# Antibody Fv design against a DUF6911 family protein

Target, a DUF6911 family protein from Pseudomonadota: MKFLLSWVIEDKGGHTYSFNWDFLKNLLINLKNSRGSITLSIIDRETGITSLQTQAENNNYLLTLEDETEDEIDIKSYFNELGEQGQIEILGDYWDKRQVTNDYSMILDMFSQYYLTGDINRDYIK

Starting Fv, heavy chain (HC) and light chain (LC): VH: EVQLQQSGAELVKPGASVKLSCKASGYIFTNFHMHWVKQRPGRGLEWIGRINVLLDIVKYNEKFKSKATLTVDKPSSTAYMQLSSLTSEDSAVYYCARLDLGEYAGLKYWGQGTTLTVSS VL: QAVVTQESALTTSPGETVTLTCRSSTGAITTGTKVNWVQEKPDHLFTGLIGGKNNRLPGVPARFSGSLIGNKAALTITGAQTEDEAIYFCALLLGYEWVFGGGTKLTVL

The predicted pose of the binder on its target:
């Protein structure tokens, strides 16, 4: 699997094709209590999850993925059906509160799974 | 606030090419895909294609593969569409639109449109 | 080649409920189908209303709702207002391509 890792945290961004888990984990730590995004993409894949992204502000996280089949593209996100309804602002836009989690450990675990296996647990992904 | 600001109206001759622009502001440009849509009177809307801004990967409507070329300039947060070998059939209003992600995969924000007139 | 079909025009009055429909020539629209509804007001002012699987986009007035009726997608305006006079387009994600309908001109008198 060939990865592209891209990030913007506060006013600083970057990208790299070469990194280890510790580098990615440190970006995720830096996103905590901050604002920005981290995107991890598998660039040599035609089917499966081609991109995993988190957008964050004030320990509120969106988690989205791009899932491709031979015939379809699907854009999915974290979604808690039992969550509080309403809206919350993240990175200049408004999102359904049910798309948003404050569970940093879940975000870290999803990026760990994707980095290691190219897939994630989809229990909370719709 | 999210805004998509498109370039001004164009008047061009048949056979020429034109490059239309769409400048994004108020969000992280590389986090979303940009879509392009054509509108002719009485013909409704036609989806031209989308560009994955981060990866520079494009999916085209088959009808537009030989007509349109989608690109981005990440430093300026600007998406471009070049239309080649222009004919009167290319006279239309062209829009950029940002697709929201996940459960609400919707064309939430639209540019104001660019009118292209192809006239001899 | 897929064709997405909408009513060409509908007329309603302020306070009434009106439903616009959208169907695909290639099959039934299901709960898994990505459906968009967008509103066009004069001078090419486009606004997204419904996205994903018939979900109202955040910030859209509550009188707008997306649903499935039989094998069609539907946009319902509950308690139409004069400012709802517009052209309404549906779009379906069919494979990798978004296919738009021809649009419904809604008149509110």
């Amino acid at each position: 699997m060939k990865f592209l890792l891209s990030w913007v945290i506060e006013d600083k961004g970057g990208h790299t094709y070469s990194f280890n888990w510790d580098f990615l984990k440190n970006l995720l730590i830096n996103l905590k209590n901050s604002r920005g995004s981290i995107t991890l993409s598998i660039i040599d894949r035609e089917t499966g999850i081609t991109s995993l992204q988190t957008q964050a502000e004030n320990n509120n996280y969106l988690l989205t993925l791009e899932d491709e089949t031979e015939d379809e593209i699907d854009i999915k996100s974290y979604f808690n059906e039992l969550g509080e309804q309403g809206q919350i602002e993240i990175l200049g836009d408004y999102w359904d509160k049910r798309q948003v989690t404050n569970d940093y450990s879940m975000i870290l675990d999803m990026f760990s799974q994707y980095y290691l296996t190219g897939d994630i647990n989809r229990d909370y992904i719709k | 606030e999210v805004q998509l600001q498109q370039s001004g109206a164009e008047l061009v001759k048949p056979g020429a090419s034109v490059k239309l622009s769409c400048k994004a502001s108020g969000y992280i440009f590389t986090n979303f895909h940009m879509h392009w849509v054509k509108q002719r009177p009485g013909r409704g809307l036609e989806w031209i294609g989308r560009i994955n801004v981060l990866l520079d990967i494009v999916k085209y409507n088959e009808k537009f593969k030989s007509k349109a070329t989608l690109t981005v300039d990440k430093p300026s947060s600007t998406a471009y569409m070049q239309l080649s070998s222009l004919t009167s059939e290319d006279s239309a209003v062209y829009y950029c639109a940002r697709l929201d992600l996940g459960e609400y995969a919707g064309l939430k924000y639209w540019g104001q449109g660019t009118t292209l007139t192809v006239s001899s | 080649q897929a064709v997405v079909t909408q009513e060409s025009a509908l007329t309603t009055s302020p306070g009434e409920t009106v439903t616009l429909t959208c169907r695909s020539s290639t099959g039934a629209i299901t709960t898994g189908t990505k459906v968009n509804w967008v509103q066009e007001k004069p001078d090419h002012l486009f606004t997204g209303l419904i996205g994903g699987k018939n979900n109202r986009l955040p910030g859209v007035p509550a009188r707008f709702s997306g649903s499935l009726i039989g094998n069609k997608a539907a946009l319902t305006i509950t308690g139409a207002q004069t400012e709802d006079e517009a052209i309404y387009f549906c779009a379906l994600l069919l494979g990798y391509e978004w296919v738009f309908g021809g649009g419904t001109k809604l008149t509110v008198l």

The site consists mainly of target strands, with hydrophobic side chains such as Val8, Ile73, Ile75 and Trp95 among acidic ones such as Glu66, Asp93 and Asp96. Numbering is sequential along each chain. Binder residues carry HC or LC, and unlabelled residues are the target's.

Nothing here has been tested at the bench: structures and binding effects all come from computation. Each step makes replacements in the template, meaning the best design so far, and is compared with it.

## The strand face and its rim

Carrying HC G26D + HC L55F, the binder is predicted to interact far more weakly than the template. HC Gly26 originally grazes Leu91 and Gly92, and HC Leu55 rests on Ser41. The variant has no reliable pose, so crowding by either larger side chain is only a possibility.

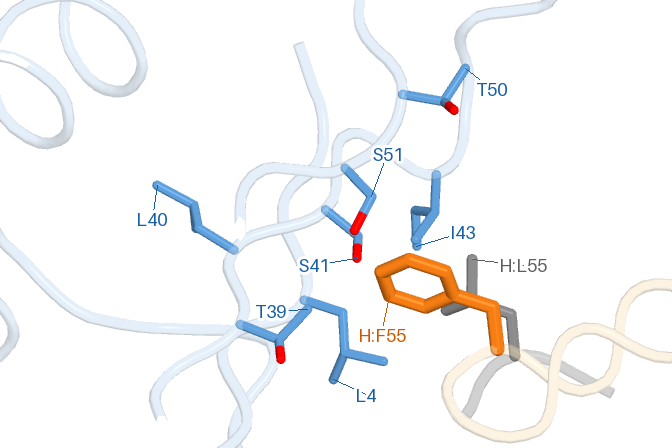
HC L55F, overlaid on the earlier pose near Thr39 and Ser41, with the old side chain gray, the new one orange and target residues blue. Throughout, dashed lines are the polar contacts of just the one model drawn; the text follows the consensus of the predictions, so the two can differ.

HC I28V + HC Y109F is predicted to strongly disfavor complex formation. HC Ile28 lies against Val8 and Gly36, while HC Tyr109 hydrogen-bonds to Asp93. The replacements remove a methyl group and a hydroxyl, and either loss could matter, but no dependable pose emerges to distinguish them.

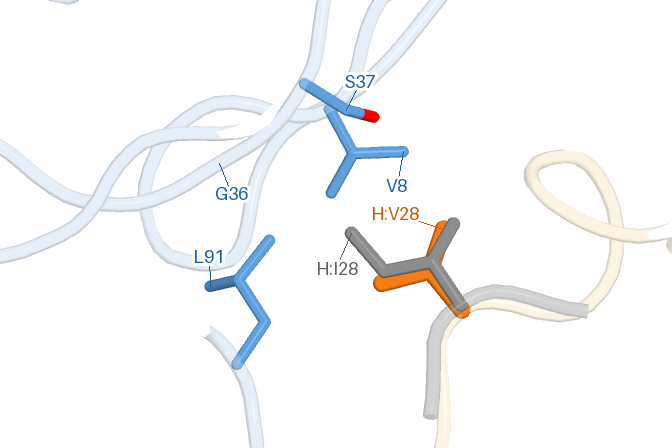
HC I28V beside Val8, Gly36, Ser37 and Leu91.

With HC L55V + HC K59L installed, the Fv is expected to be a far inferior binder. Valine shortens the side chain that meets Ser41, and leucine removes a positive charge at the edge of Glu68. Both could loosen CDR-H2, although the variant's placement is too uncertain to tell.

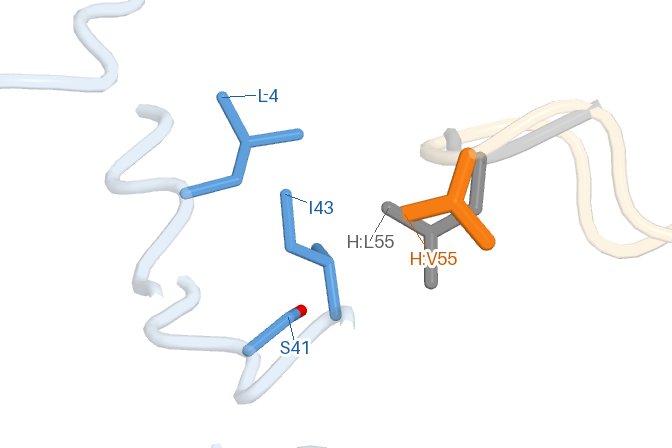
HC L55V, overlaid on the earlier pose near Leu4, Ser41 and Ile43.

HC R50G + LC K34R severely impairs modelled binding. In the template, HC Arg50 forms a salt bridge with Glu66, and LC Lys34 with Asp74. Arginine keeps the LC charge, whereas glycine removes the HC side chain altogether, making it the likelier culprit. Again, no trustworthy pose is found.

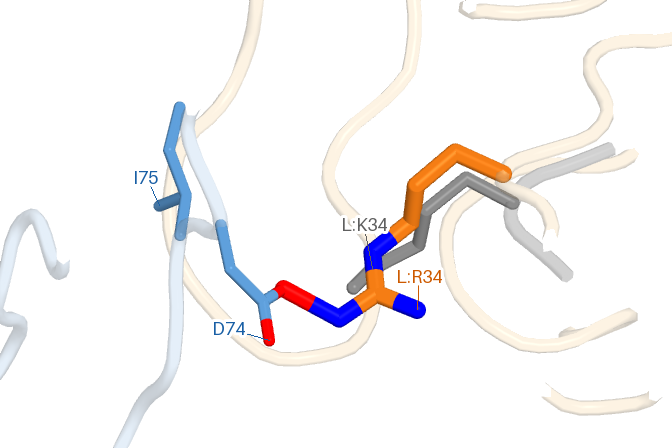
LC K34R next to Asp74 and Ile75.

## CDR-H3 and the flanking loops

Carrying HC E103P + LC K53T, the binder improves in predicted binding, and this variant becomes the template. HC Glu103 touches Phe79 and makes a backbone hydrogen bond to Ser77. Proline gives up that bond but sits against both Phe79 and Gln99, and may help by stiffening the loop and removing an acid near an acidic target. LC position 53 has no stable contact before or after, though an indirect effect remains possible.

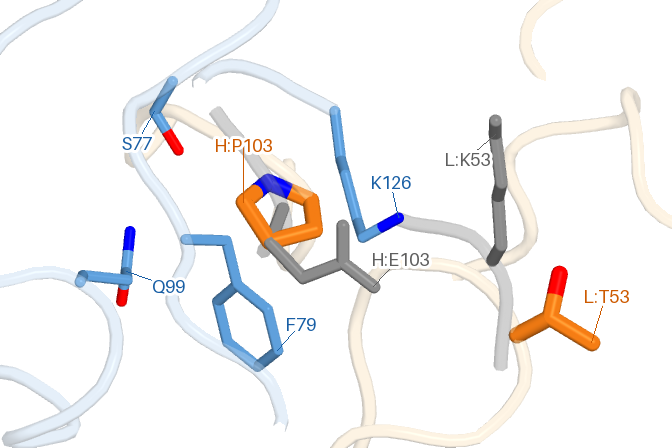
HC E103P + LC K53T, with Ser77, Phe79, Gln99 and Lys126.

The HC L101F + LC P58S variant's predicted affinity sinks below the template's. HC Phe101 keeps leucine's contacts with Thr64 and Ile75 and also reaches Glu66. LC Ser58 hydrogen-bonds to the Tyr94 backbone but lacks proline's contact with Gln87. Meanwhile HC Tyr104 leaves Asp96 for Trp95, suggesting an unhelpful shift in CDR-H3.

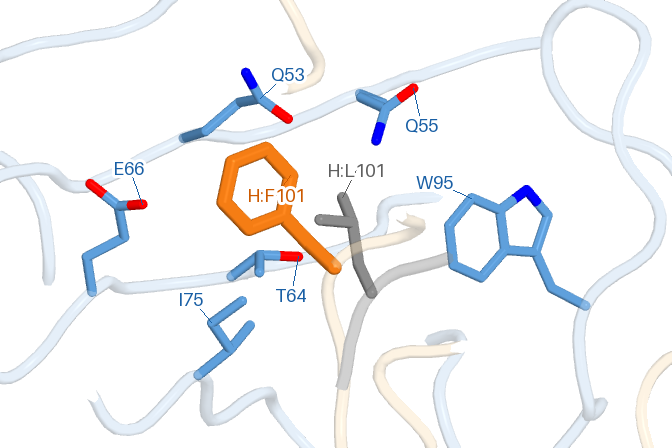
HC L101F among Thr64, Glu66, Ile75 and Trp95.

Carrying HC P103E + LC E97P, the binder forms a weaker modelled interaction than the template. The restored glutamate meets Lys126 instead of Phe79 and Gln99. HC Tyr104 loses Asp96, and LC Tyr96 loses Asp71. This fits a preference for HC Pro103, but the new LC proline, itself without a lasting contact, may also disturb its loop.

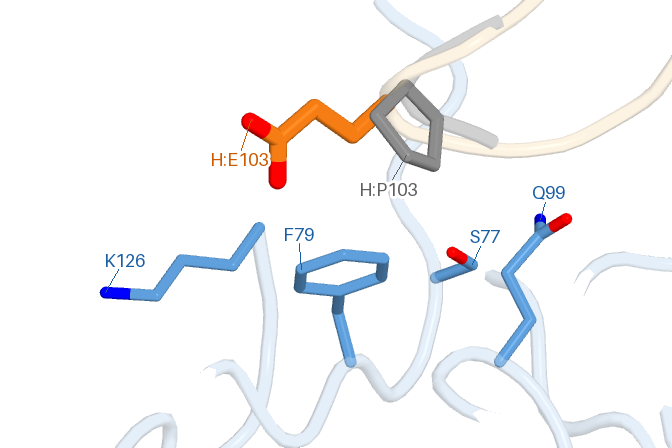
HC P103E near Ser77, Phe79, Gln99 and Lys126.

HC L54I + LC L93F likely disfavors complex formation. HC Leu54 spans Ser6 and Thr39, whereas isoleucine, branching closer to the backbone, keeps only Thr39. LC position 93 merely brushes Ile73 with either side chain. New contacts from HC Lys59 to Ile73 and HC Lys108 to the Tyr94 backbone apparently fail to compensate.

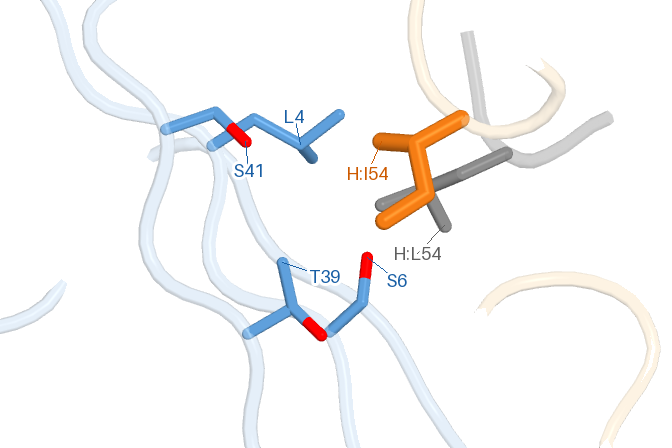
HC L54I facing Leu4, Ser6, Thr39 and Ser41.

With HC V53P + HC K108R installed, the Fv is expected to be a roughly equivalent binder, and the template stays. HC position 53 makes no persistent contact either way. HC Lys108 only skims Asp93 in this template, while arginine hydrogen-bonds to the Tyr94 backbone. An exposed bond like this may offer little advantage over one with water.

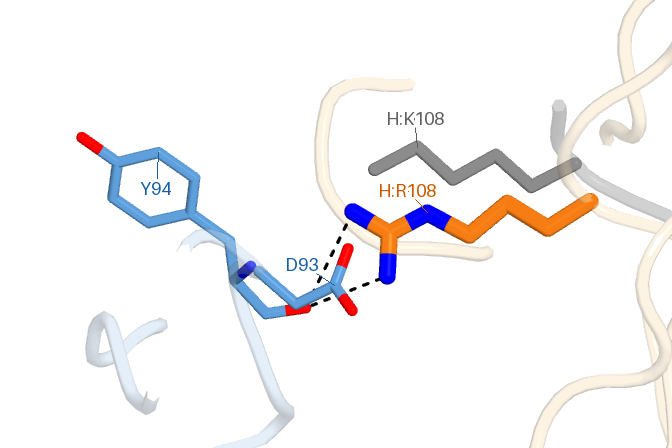
HC K108R beside Asp93 and Tyr94.

## Around target Ile73 and Ile75

HC D100T + HC A105L improves predicted binding and becomes the new template. HC Asp100 sits close to the like-charged Asp93, and neutral threonine removes that repulsion without forming a steady contact. HC Leu105 reaches Ile75, which alanine does not. Charge relief and hydrophobic packing are both plausible contributors, and this step cannot separate them.

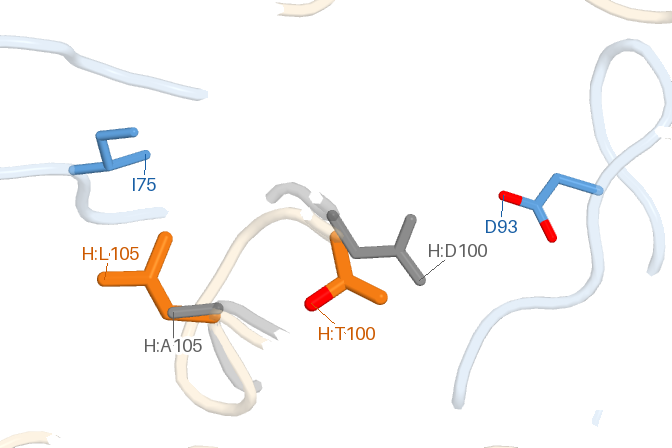
HC A105L + HC D100T, with Ile75 and Asp93.

Carrying HC P103F + LC Y96R, the binder is greatly impaired in predicted binding. HC Phe103 keeps Phe79 but loses Gln99. LC Arg96 retains much of tyrosine's contact with the stretch from Glu70 to Ile73, adding backbone hydrogen bonds and a salt bridge to Glu68. However, HC Arg50 switches from Glu68 to Glu66, HC His33 loses Glu66, and HC Leu55 loses Ile49. The new bridge may come at the expense of the existing network.

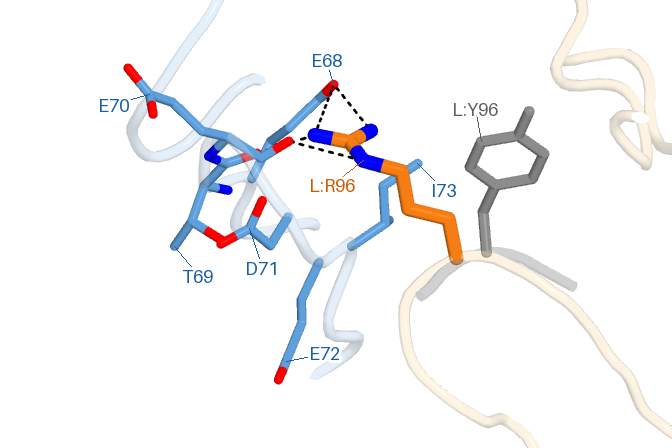
LC Y96R along the stretch from Glu68 to Ile73.

The HC L99E + LC T53R variant's computed affinity falls far below the template's. Neither original residue holds a target contact. HC Glu99 only just reaches Ile75, LC Arg53 finds no partner, and HC Arg50 gains a bridge to Glu66. These contacts do not explain the drop, though a charge at the base of CDR-H3 could unsettle the loop.

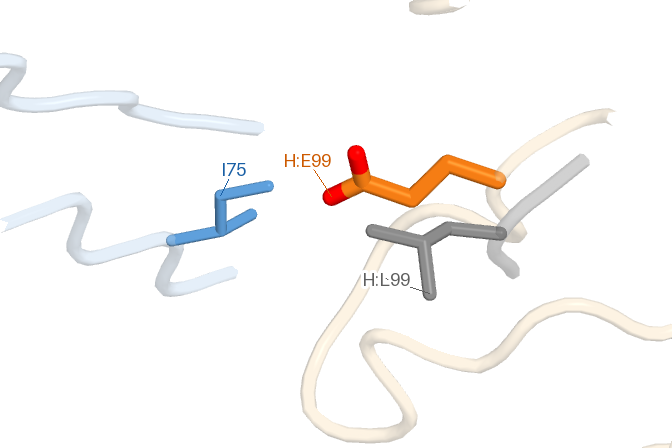
HC L99E near Ile75.

## The patch around target Trp95 and Asp96

Carrying HC H33I + HC Y104K, the binder forms a far weaker predicted interaction than the template. HC His33 donates or accepts hydrogen bonds and here engages Glu66, which isoleucine cannot do. Lysine could pair with Asp96 but lacks the ring that HC Tyr104 lays against it. Without a credible pose, the cause stays open.

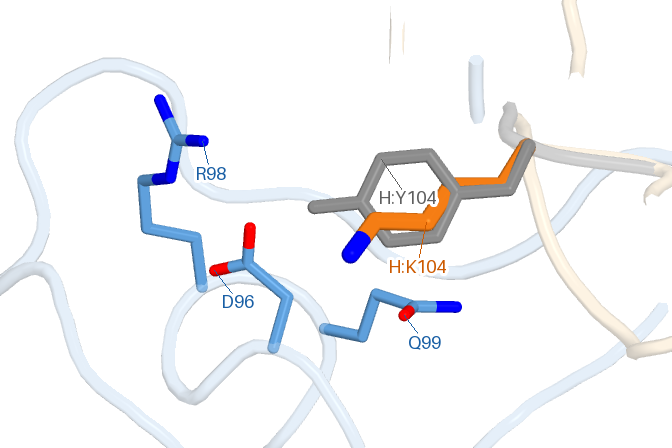
HC Y104K, overlaid on the earlier pose near Asp96, Arg98 and Gln99.

HC Y27F + HC F32Y likely leaves complex formation about unchanged, and neither replacement is kept. HC position 27 has only glancing contact with Leu91 in both forms. HC Tyr32 preserves the ring contact with Trp95 and adds a hydrogen bond to Gln55, while HC Asn52 gains bonds to Glu66 and Glu68. Once more, extra polar contacts bring no clear benefit.

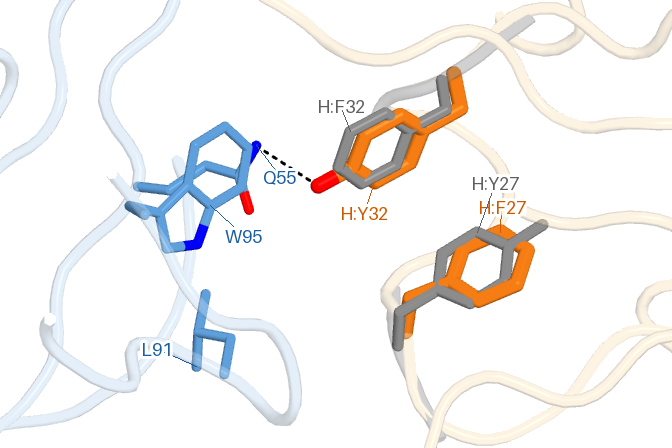
HC F32Y + HC Y27F, with Gln55, Leu91 and Trp95.

With HC Y104F + LC L57F installed, the Fv is expected to be a superior binder, and it takes over as the template. HC Phe104 loses tyrosine's hydrogen bond to Asp96 but nestles among Phe79, Asp96 and Gln99. HC Gly102 gains a backbone-to-backbone hydrogen bond with Ile75, suggesting a better-seated loop. LC position 57 stays without a regular contact, but neighboring LC Pro58 gains Trp95, so either replacement may contribute.

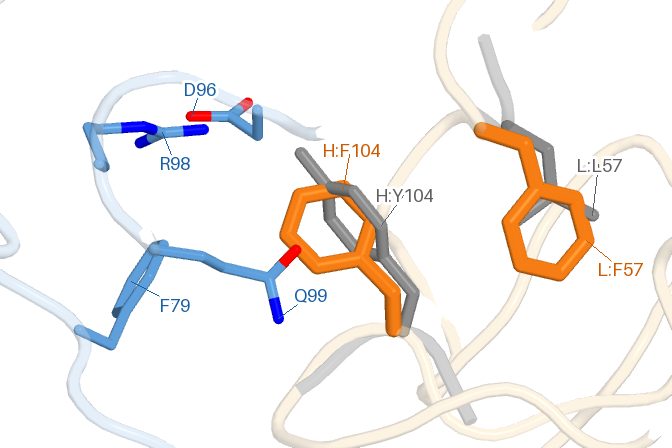
HC Y104F + LC L57F, with Phe79, Asp96, Arg98 and Gln99.

HC Y27F + HC G102R sharply impairs predicted binding. HC Arg102 lacks glycine's backbone bond to Ile75 and only grazes Trp95 and Gln99, while HC Phe27 loses tyrosine's faint contact with Leu91. Elsewhere, contacts with Leu91, Glu68 and Ile49 disappear. Because HC Y27F also appears in an earlier neutral step, the bulky arginine is the likelier cause.

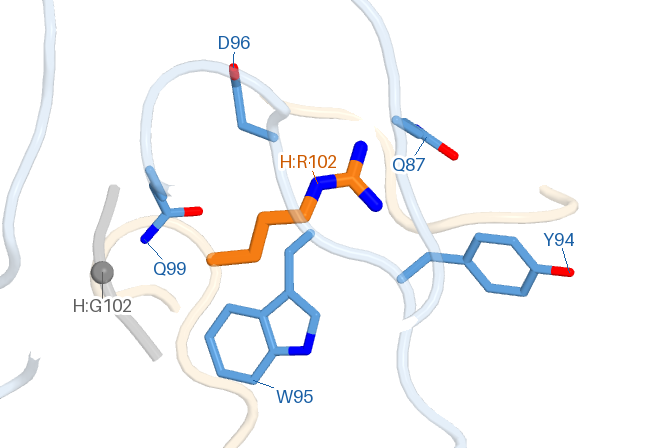
HC G102R, with the old binder overlaid on the new pose, near Trp95, Asp96 and Gln99.

## The whole interface

The best design carries HC D100T + HC E103P + HC Y104F + HC A105L + LC K53T + LC L57F. It is predicted to bind far better than the starting Fv, with a confidently modelled interface.

Final sequence: VH: EVQLQQSGAELVKPGASVKLSCKASGYIFTNFHMHWVKQRPGRGLEWIGRINVLLDIVKYNEKFKSKATLTVDKPSSTAYMQLSSLTSEDSAVYYCARLTLGPFLGLKYWGQGTTLTVSS VL: QAVVTQESALTTSPGETVTLTCRSSTGAITTGTKVNWVQEKPDHLFTGLIGGTNNRFPGVPARFSGSLIGNKAALTITGAQTEDEAIYFCALLLGYEWVFGGGTKLTVL

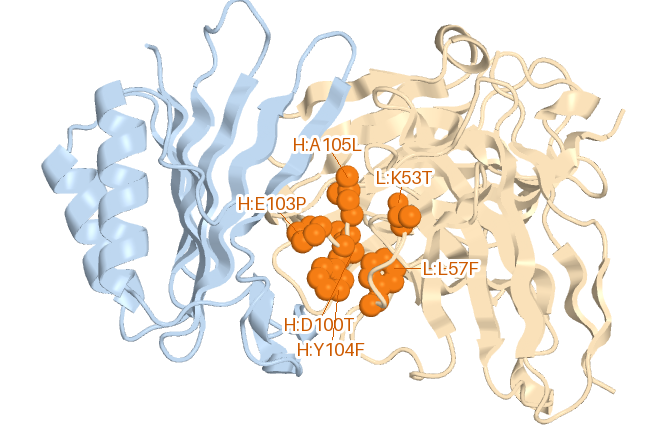
The final complex, with the target pale blue, the binder pale orange and side chains that differ from the start as orange spheres.

The predictions favor a largely nonpolar CDR-H3: HC Leu101 and HC Leu105 against Ile75, HC Pro103 and HC Phe104 against Phe79, and glycine at HC position 102. Near Asp93 they favor a neutral HC position 100, with HC Arg98, HC Lys108 and HC Tyr109 supplying salt bridges and hydrogen bonding.

Around this center, the favored design keeps polar partners for the target's polar groups: HC His33 and HC Asn52 for Glu66, HC Arg50 for Glu68, and HC Asn31 for Ser37, Gln53 and Gln55. Aliphatic HC Ile28, HC Leu54 and HC Leu55 cover the strands, with LC Pro58 on Tyr94 and Trp95, and LC Tyr96 on Ile73.

Since replacements come in pairs, single-position preferences remain inferences. The predictions argue against adding acids to CDR-H3, enlarging HC positions 101 to 103, stripping the partners of Glu66, or disturbing established packing for one more polar bond.